Scientist: Which surface does the binder cover? The target is a bacterial AraC effector-binding domain-containing protein, and the binder is a nanobody.

Colleague: In the starting model, it covers a strand near the target's N-terminus, a methionine beside it, and two loops further along the chain. The third binding loop, CDR3, does much of the work, with help from CDR1, CDR2 and the framework. The structures are computed, not measured, and so is every verdict on binding, which rests on how a structure prediction model rates the interface. Whether any of these designs really binds is unknown.

Scientist: Here are the sequences, each numbered sequentially from its first residue.

Target: MKIILIALTIESVILNMEGAHLKIEEFKDVTIAYMRRTGDYGFKNKILMENFKEHLRKENLLNSNSIILGIALDNPADTDRDKLRYDVGLIVSGEPNTALDIRKIPDGMYAVFELPHTEQDVAAFWSNIEQLVGDLTVDKAKPMIERYSADKVAKHLCEFCIPLKTD
Starting nanobody: QVQLQESGGGLVQAGGSLRLSCAASGSTDGIKVMGWYRQAPGKLRELVAAINIGGEAQYADSVKGRFTISRDNAKNTVYLQMNSLKAEDTAVYYCNAFQIRRRILHPYWGQGTQVTVSS

Structure prediction before any mutation:
């Protein structure tokens, strides 16, 4: 039986903080079917993502509403390079019938940044993340998330979802 | 500790109008944006309109031109004027606020008010 995947609609609002606009989304009950690798971040994470997408194509799990996540679970500054974990996942709903491992994304509020998917723009994003989050505090207990939807990928865009402290 | 109290919902005929109100009380310093979400049976909660402290408003495409969000600073209250109402506007409408205190984001929700549009 094939999994019929329905992307979750995430509510968003724009905050005006000292003249800057920040898009905030609530992640609630977001579940992924995923693959994990352990080892240094970089080229091998790209290989994992491509193998994952090929698996999804072979299983007819991709459609125009599919959302794929890249999740760096560990901080390279705090974790040995051979122990860094990286997940690639497909957002799923209900009780999906798949051989892939299933887990939830931590519930919470995420600052969402849309940018061109180029090495230069991604590097600039990470270099300026502290200023981009502004007056808010990153929730270091939750991973930062790369998000890919079919329509944004077609426009050569990607999204970064940065968990925020609430409460 | 912000409390949000909605009012103004009810039954209205298609093509009619309603005005929702949401009064914020308690420790309201640091509220950056207030707005309205709605949830119809069997659907996900969706943003309807929001207004920030600078008076800038945003709207869902489905309500642009028909709904207007505004605020009254003296009353610490936001309003949603809903004109040209349609059956598909039937939902529970929730007031929402986002507050930033000491660099922490605090979301608040009202208990919701029912809007029903009959044909």
């Amino acid at each position: 039986m094939k999994i019929i995947l329905i992307a979750l609609t995430i509510e968003s609002v724009i905050l005006n903080m000292e003249g800057a606009h920040l898009k905030i989304e609530e992640f609630k009950d977001v579940t992924i079917a995923y693959m994990r690798r352990t080892g240094d971040y970089g080229f091998k994470n790209k290989i994992l993502m491509e193998n994952f997408k090929e698996h999804l194509r072979k299983e007819n799990l991709l459609n125009s509403n599919s959302i794929i996540l890249g999740i760096a679970l560990d901080n390279p500054a705090d974790t040995d390079r051979d122990k860094l974990r990286y997940d690639v996942g497909l957002i799923v709903s209900g009780e999906p019938n798949t051989a892939l491992d299933i887990r939830k994304i931590p519930d919470g509020m995420y600052a969402v940044f849309e940018l061109p998917h180029t090495e230069q723009d991604v590097a600039a994003f990470w270099s300026n993340i502290e200023q981009l989050v502004g007056d808010l505090t990153v929730d270091k207990a939750k991973p930062m998330i790369e998000r890919y939807s079919a329509d944004k990928v077609a426009k050569h865009l990607c999204e970064f979802c940065i968990p925020l402290k609430t409460d | 500790q912000v409390q949000l109290q909605e009012s103004g919902g009810g039954l209205v005929q298609a093509g009619g109008s309603l005005r929702l109100s949401c009064a914020a009380s308690g420790s309201t310093d640091g509220i950056k944006v207030m707005g309205w979400y709605r949830q119809a049976p069997g659907k996900l909660r969706e943003l309807v309109a929001a207004i920030n402290i600078g008076g800038e408003a945003q709207y869902a495409d489905s309500v642009k031109g028909r709904f207007t969000i505004s605020r009254d600073n003296a009353k610490n209250t936001v309003y949603l004027q809903m004109n040209s109402l349609k059956a598909e506007d039937t939902a529970v409408y929730y007031c929402n606020a986002f507050q930033i205190r000491r660099r922490i984001l605090h979301p608040y929700w009202g208990q919701g008010t029912q809007v029903t549009v009959s044909s």

Take asparagine 52 to aspartate first. This CDR2 residue rests against the target's Asn16. What does a negative charge do there?

Colleague: It brings a predicted gain, and the design becomes the current lead. Yet Asp52 makes only slight contact with Asn16, less than the asparagine did, so the contacts don't explain the improvement.

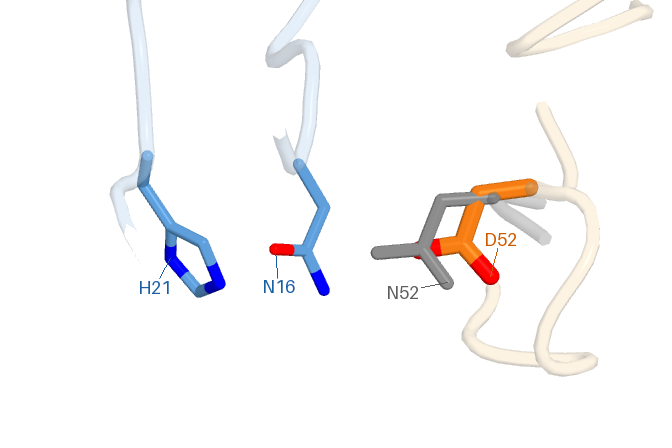
Asparagine 52 to aspartate, with the old side chain in gray, the new one in orange and the target's Asn16 and His21 in blue. These views use one predicted model apiece and draw its polar contacts as dashes; the text counts only contacts that most of the models share.

Scientist: Next is glutamine 58 to leucine, also in CDR2. The glutamine lies against the target's Val13 and Ile14, and its side chain hydrogen-bonds to the backbone of Ile14.

Colleague: A large predicted loss, so the aspartate 52 design stays in front. The model finds no reliable placement for the variant. Leucine's side chain cannot form that hydrogen bond, which probably matters here.

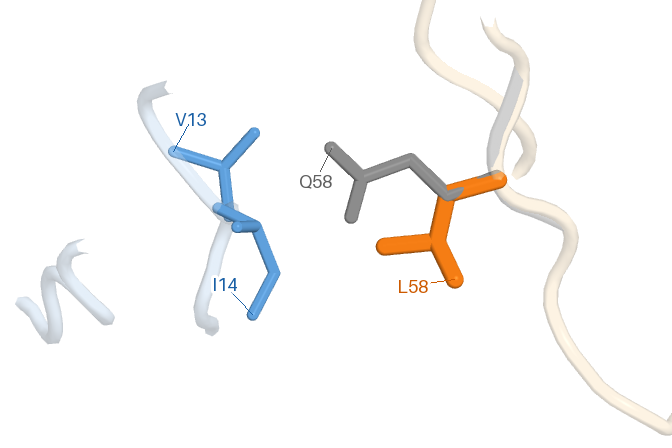
Glutamine 58 to leucine, laid onto the earlier design's pose, with the target's Val13 and Ile14.

Scientist: Now two CDR2 replacements together: aspartate 52 to phenylalanine and glutamate 56 to glutamine. Asp52 has its light contact with Asn16, and Glu56 only grazes Asn16 and His21.

Colleague: This pair is predicted to impair binding badly, and the current lead is unchanged. With no dependable pose, the contacts can't say which replacement is at fault. Both remove a negative charge near His21, which may contribute.

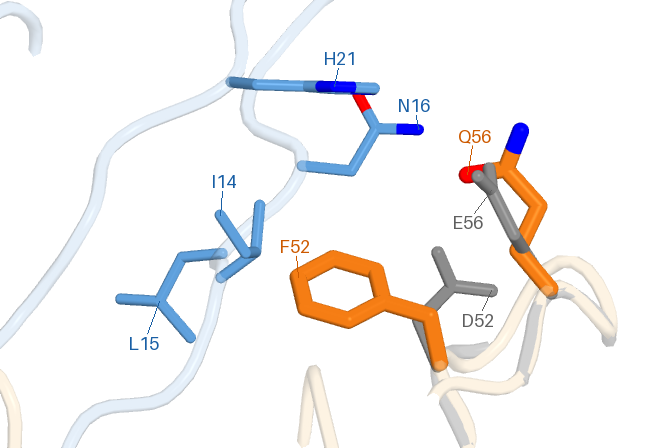
Aspartate 52 to phenylalanine and glutamate 56 to glutamine, laid onto the earlier design's pose, with the target's Ile14, Leu15, Asn16 and His21.

Scientist: What about valine 33 to phenylalanine in CDR1 with phenylalanine 98 to leucine in CDR3? Val33 sits on the target's Val13 and Leu15, and Phe98 on Val13 and Met109.

Colleague: Binding is predicted to improve greatly, and this double replacement becomes the current lead. The nanobody shifts on the target. Phe33 now meets Leu22 and Ile24, while Leu98 meets Ile24 and Met109. Framework Tyr37 leaves Glu11 and hydrogen-bonds to the backbone of Glu26, and Leu44 reaches Asp29. The exchange of bulk between the two positions may favor the new placement, but neither replacement can be credited alone.

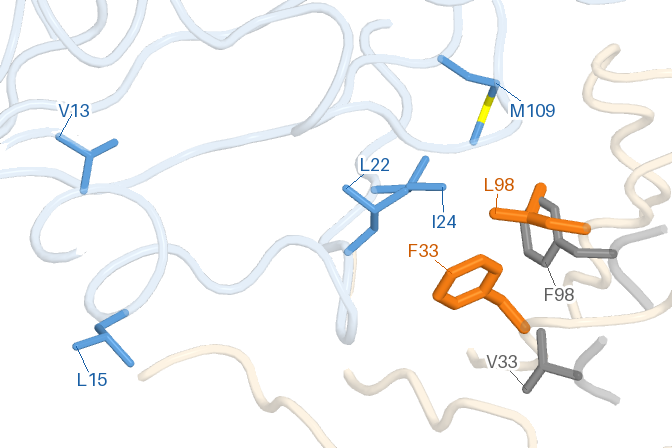
Phenylalanine 98 to leucine and valine 33 to phenylalanine, with the target's Val13, Leu15, Leu22, Ile24 and Met109.

Scientist: From there, try glutamate 56 to phenylalanine with proline 107 to valine. Glu56 rests on His21; Pro107, in CDR3, touches Met109 and Thr166.

Colleague: A large predicted loss; the current lead holds. Phe56 keeps His21, but Val107 keeps only Met109. The nanobody also slides back, putting Phe33 on Val13 and Leu15 and breaking Tyr37's bond to Glu26. Losing proline's rigidity may play a part, though the pair leaves that unproven.

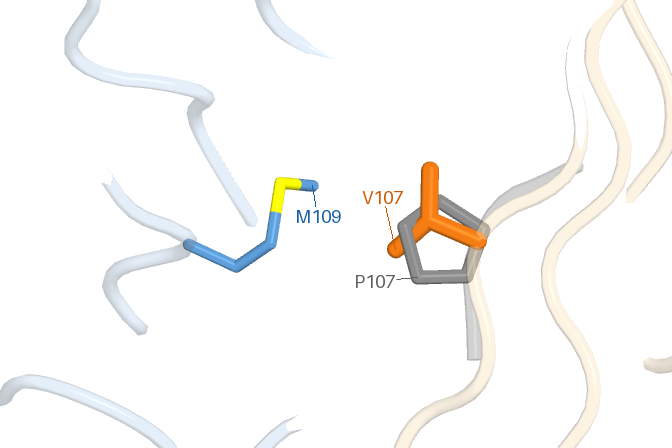
Proline 107 to valine, with the old binder laid onto the new pose, near the target's Met109.

Scientist: Then arginine 103 to lysine with proline 107 to leucine, both in CDR3. Arg103 lies on Asp135, its side chain hydrogen-bonds to the backbone of Gly134, and its own backbone pairs with Thr137.

Colleague: The prediction is much weaker binding, and the lead doesn't change. The model can't place this variant with confidence. Lysine keeps the positive charge, so charge alone evidently doesn't rescue the pair, but the fault could lie at either position.

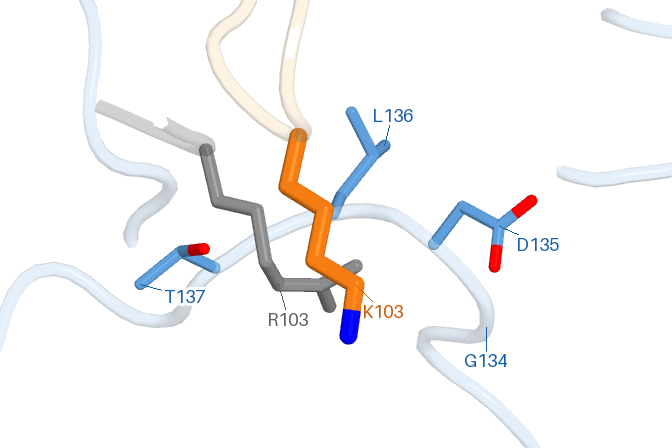
Arginine 103 to lysine, with the target's Gly134, Asp135, Leu136 and Thr137.

Scientist: Suppose arginine 103 goes to histidine and leucine 105 to tyrosine. Leu105 contacts Ile24, Met109, Leu136 and Thr166, and its backbone pairs with Lys165 and Asp167.

Colleague: That too is a severe predicted loss, and the current lead stays. No trustworthy pose emerges. Tyrosine is bulkier and more polar than leucine, which may suit those nonpolar neighbors poorly, but histidine could be equally to blame.

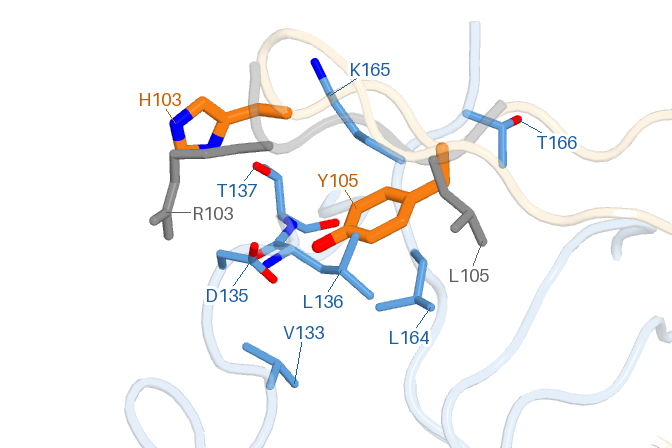
Arginine 103 to histidine and leucine 105 to tyrosine, laid onto the earlier design's pose, with the target's Val133, Asp135, Leu136, Thr137, Leu164, Lys165 and Thr166.

Scientist: Isoleucine 53 to arginine is a single replacement in CDR2, where the isoleucine has no lasting contact with the target.

Colleague: Predicted binding is essentially level, so the current lead is kept. Arg53 finds no lasting partner either. The nearby Asp52 loses a hydrogen bond to His21, without a visible penalty overall.

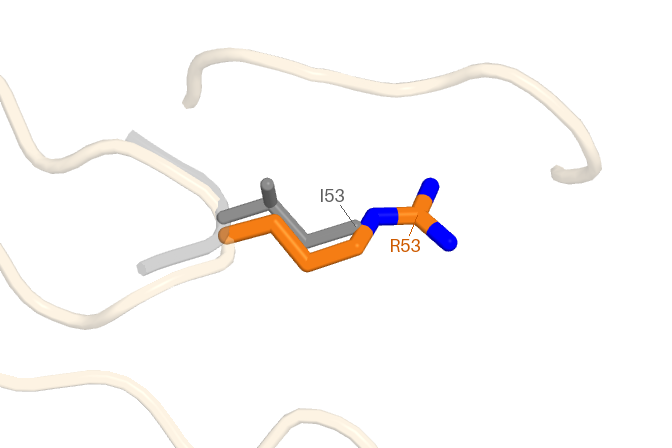
Isoleucine 53 to arginine, with no target residue close enough to be drawn.

Scientist: Consider phenylalanine 33 to methionine with proline 107 to leucine. Phe33 covers Leu22 and Ile24; Pro107 sits by Met109 and Thr166.

Colleague: Together they are predicted to impair binding severely, leaving the lead in place. Met33 returns to Val13 and Leu15, Leu107 moves to Ile10, and the Tyr37 and Leu44 contacts with Glu26 and Asp29 disappear. Methionine lacks phenylalanine's aromatic ring, which may help hold the shifted pose, but the leucine may also contribute.

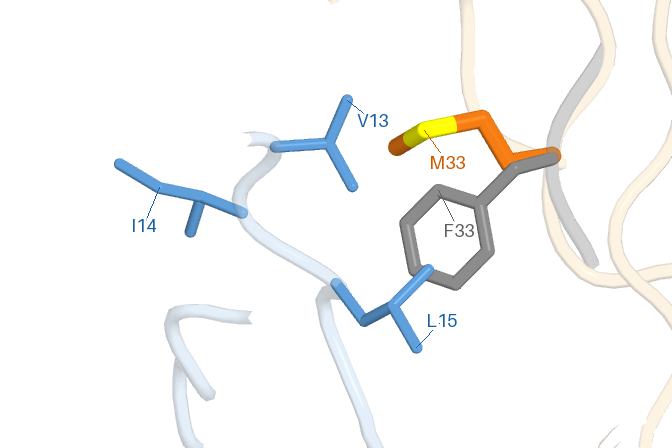
Phenylalanine 33 to methionine, with the old binder laid onto the new pose, near the target's Val13, Ile14 and Leu15.

Scientist: Would larger rings work in CDR3, with leucine 98 and leucine 105 both to phenylalanine? The two leucines share Ile24 and Met109, and Leu105 also reaches Leu136 and Thr166.

Colleague: A heavy predicted loss, and the current lead survives. The model gives no firm placement. Two bulky rings may crowd the space the leucines share, though the pair doesn't show which one hurts.

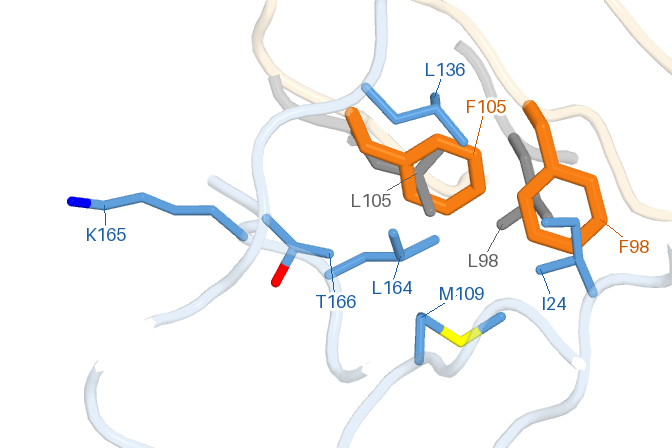
Leucine 105 to phenylalanine and leucine 98 to phenylalanine, with the target's Ile24, Met109, Leu136, Leu164, Lys165 and Thr166.

Scientist: Leucine 105 to asparagine tests that position alone, against the same neighbors.

Colleague: Here the large predicted loss belongs to one replacement. The lead remains, and the variant's pose is unreliable. Asparagine is polar, so it is likely a poor substitute for leucine beside Ile24, Met109 and Leu136.

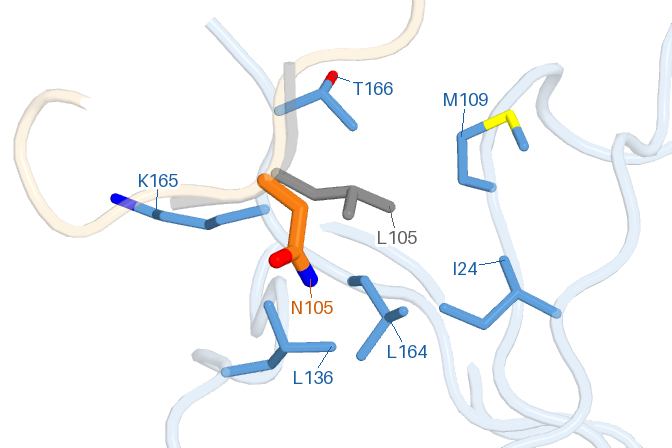
Leucine 105 to asparagine, laid onto the earlier design's pose, with the target's Ile24, Met109, Leu136, Leu164, Lys165 and Thr166.

Scientist: Next, arginine 103 to glutamate and isoleucine 104 to asparagine. Arg103 has its contacts with Gly134, Asp135 and Thr137; Ile104 lies across Lys165, Thr166 and Asp167.

Colleague: Much weaker binding is predicted, so the current lead carries on. Glu103 still touches Asp135 and pairs with Thr137 through its backbone, but the hydrogen bond to Gly134 is gone. Asn104 has only faint contact with its three neighbors. Glutamate beside Asp135 places like charges together, a plausible part of the cost.

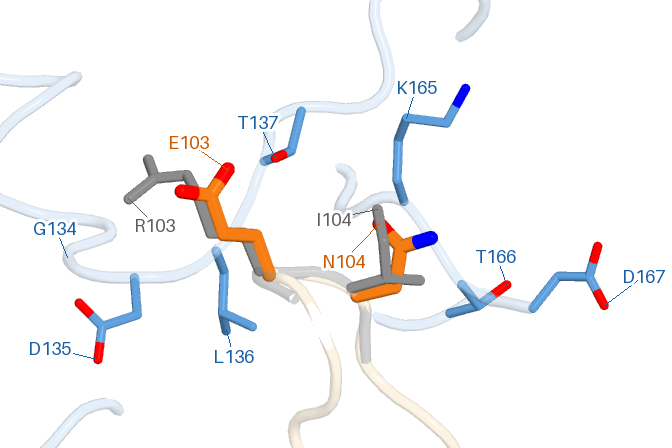
Arginine 103 to glutamate and isoleucine 104 to asparagine, with the target's Gly134, Asp135, Leu136, Thr137, Lys165, Thr166 and Asp167.

Scientist: A gentler pair is isoleucine 100 and isoleucine 104, both to leucine. Ile100 rests on Leu136, and Ile104 on Lys165, Thr166 and Asp167.

Colleague: Even so, a large predicted loss follows, and the lead is untouched. Leu100 keeps Leu136, whereas Leu104 keeps only Lys165, and Leu105 loses Met109. The change of side-chain shape at 104 may be what hurts, but this pair can't settle it.

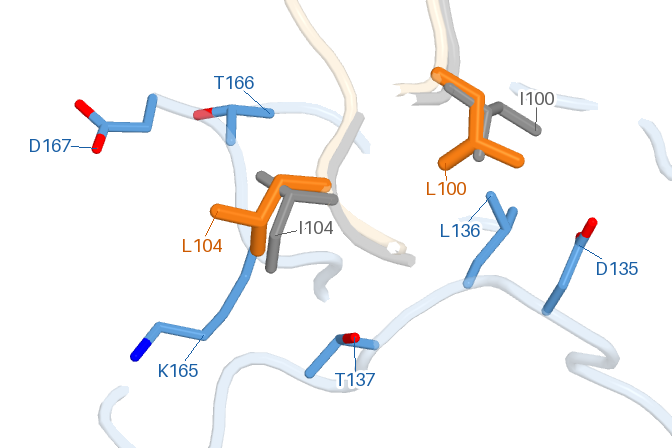
Isoleucine 104 to leucine and isoleucine 100 to leucine, with the target's Asp135, Leu136, Thr137, Lys165, Thr166 and Asp167.

Scientist: How about phenylalanine 33 to valine with glutamine 58 to asparagine? Phe33 is on Leu22 and Ile24, and Gln58 now lies along Lys23.

Colleague: A plain predicted loss, less drastic than many, and the current lead is retained. The nanobody shifts again: Val33 meets Val13 and Leu15, and Asn58 hydrogen-bonds to the backbone of Ser12. Valine's smaller side chain may hold the Leu22 and Ile24 site less well, though Asn58 may matter too.

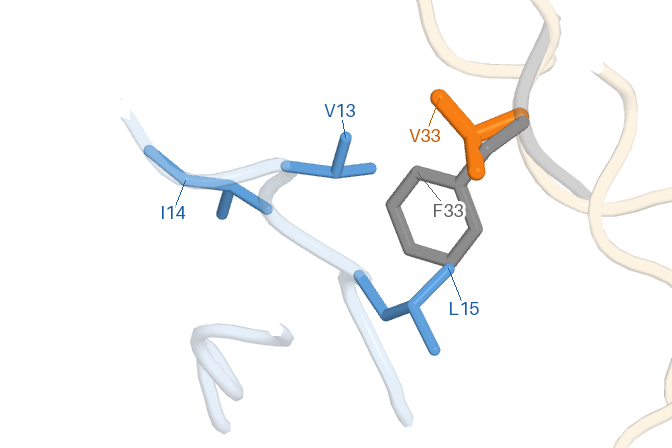
Phenylalanine 33 to valine, with the old binder laid onto the new pose, near the target's Val13, Ile14 and Leu15.

Scientist: And glutamate 56 to asparagine with leucine 105 to glutamate? Glu56 rests on His21, while Leu105 has its largely nonpolar surroundings.

Colleague: Binding is predicted to suffer greatly, and the lead stands. The pose can't be trusted. A charged glutamate among Ile24, Met109 and Leu136 is the likelier problem, given the loss with asparagine 105 alone.

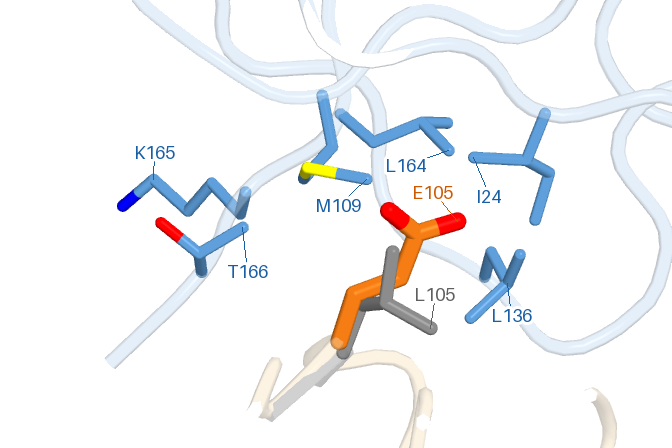
Leucine 105 to glutamate, laid onto the earlier design's pose, with the target's Ile24, Met109, Leu136, Leu164, Lys165 and Thr166.

Scientist: Now glycine 30 to asparagine in CDR1 with glutamate 56 to phenylalanine. Gly30 has no steady contact; Glu56 sits on His21.

Colleague: This yields a predicted gain, and the design becomes the current lead. Asn30 still touches nothing steadily, while Phe56 stays on His21. An aromatic ring may suit His21 better than glutamate does, but the two replacements aren't separated.

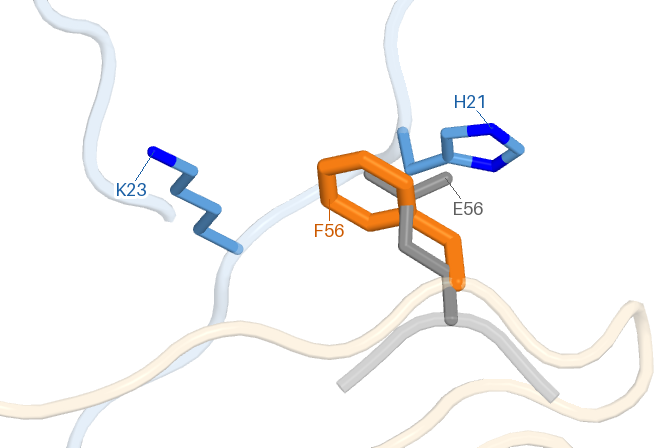
Glutamate 56 to phenylalanine, with the target's His21 and Lys23.

Scientist: Would tyrosines serve, with aspartate 52 and phenylalanine 56 both replaced? Asp52 hydrogen-bonds to His21, and Phe56 rests on it.

Colleague: The pair is predicted to bind about equally well, so the current lead is kept. Tyr52 moves onto Ala20 and Tyr56 stays on His21. Tyr37 and Gln58 gain hydrogen bonds to the backbones of Ile24 and Leu22, but Phe33 loses Leu22. These changes may offset one another.

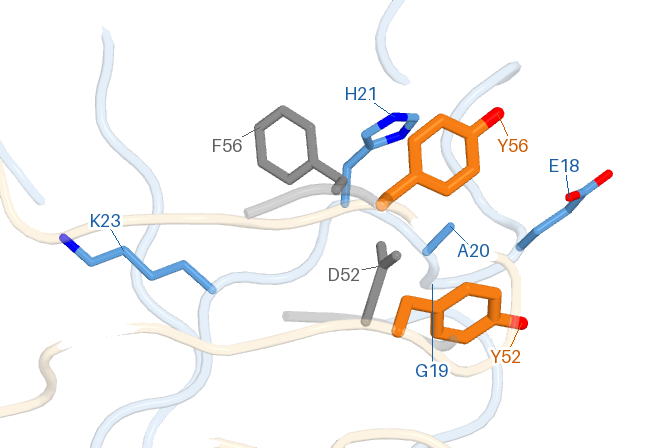
Phenylalanine 56 to tyrosine and aspartate 52 to tyrosine, with the target's Glu18, Gly19, Ala20, His21 and Lys23.

Scientist: Finally, isoleucine 100 to leucine by itself, against Leu136?

Colleague: No real change is predicted, and the current lead remains. Leu100 keeps Leu136. Lys32 gains a salt bridge with Asp135 and Trp109 reaches Met109, while Leu105 loses Ile24. The two side chains are alike in size and nonpolar character, which fits the level result.

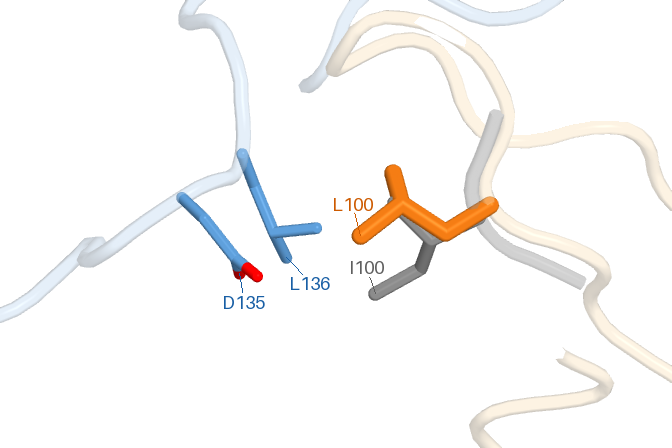
Isoleucine 100 to leucine, with the target's Asp135 and Leu136.

Scientist: Which design finishes in front?

Colleague: The one with asparagine 30, phenylalanine 33, aspartate 52, phenylalanine 56 and leucine 98. Its predicted gain over the start is large.

Final nanobody: QVQLQESGGGLVQAGGSLRLSCAASGSTDNIKFMGWYRQAPGKLRELVAAIDIGGFAQYADSVKGRFTISRDNAKNTVYLQMNSLKAEDTAVYYCNALQIRRRILHPYWGQGTQVTVSS

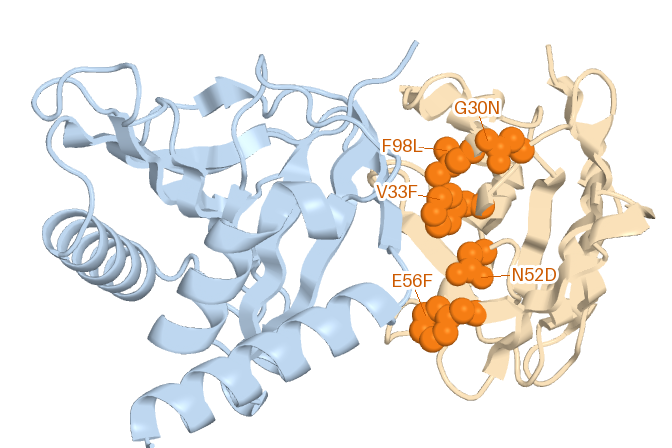
The whole final complex, with the target in pale blue, the binder in pale orange and the side chains that differ from the start as orange spheres.

Scientist: So what does this target want from a binder?

Colleague: The predictions favor a nonpolar center. Leucine at 105 is the clearest need, beside Ile24, Met109 and Leu136: asparagine alone is costly there, and every pair that changes it fails. Leucine at 98 and phenylalanine at 33 suit the shifted pose, though both were tested only in pairs. Position 100 accepts isoleucine or leucine against Leu136.

At the edges, keep arginine 103 by Asp135 and Thr137, isoleucine 104 by Lys165 to Asp167, and proline 107 by Met109 and Thr166. Every pair that alters them is predicted to lose heavily, although their separate shares are unresolved. At 56, an aromatic residue over His21 looks favorable. Aspartate 52 helps in the starting pose, yet tyrosine is tolerated later alongside tyrosine 56. Glutamine 58 is best kept, since leucine is costly in the original pose and asparagine appears in a losing pair.

Avoid polar or charged residues at 105, and be wary of paired changes in CDR3, where even modest swaps can be predicted to cost a great deal.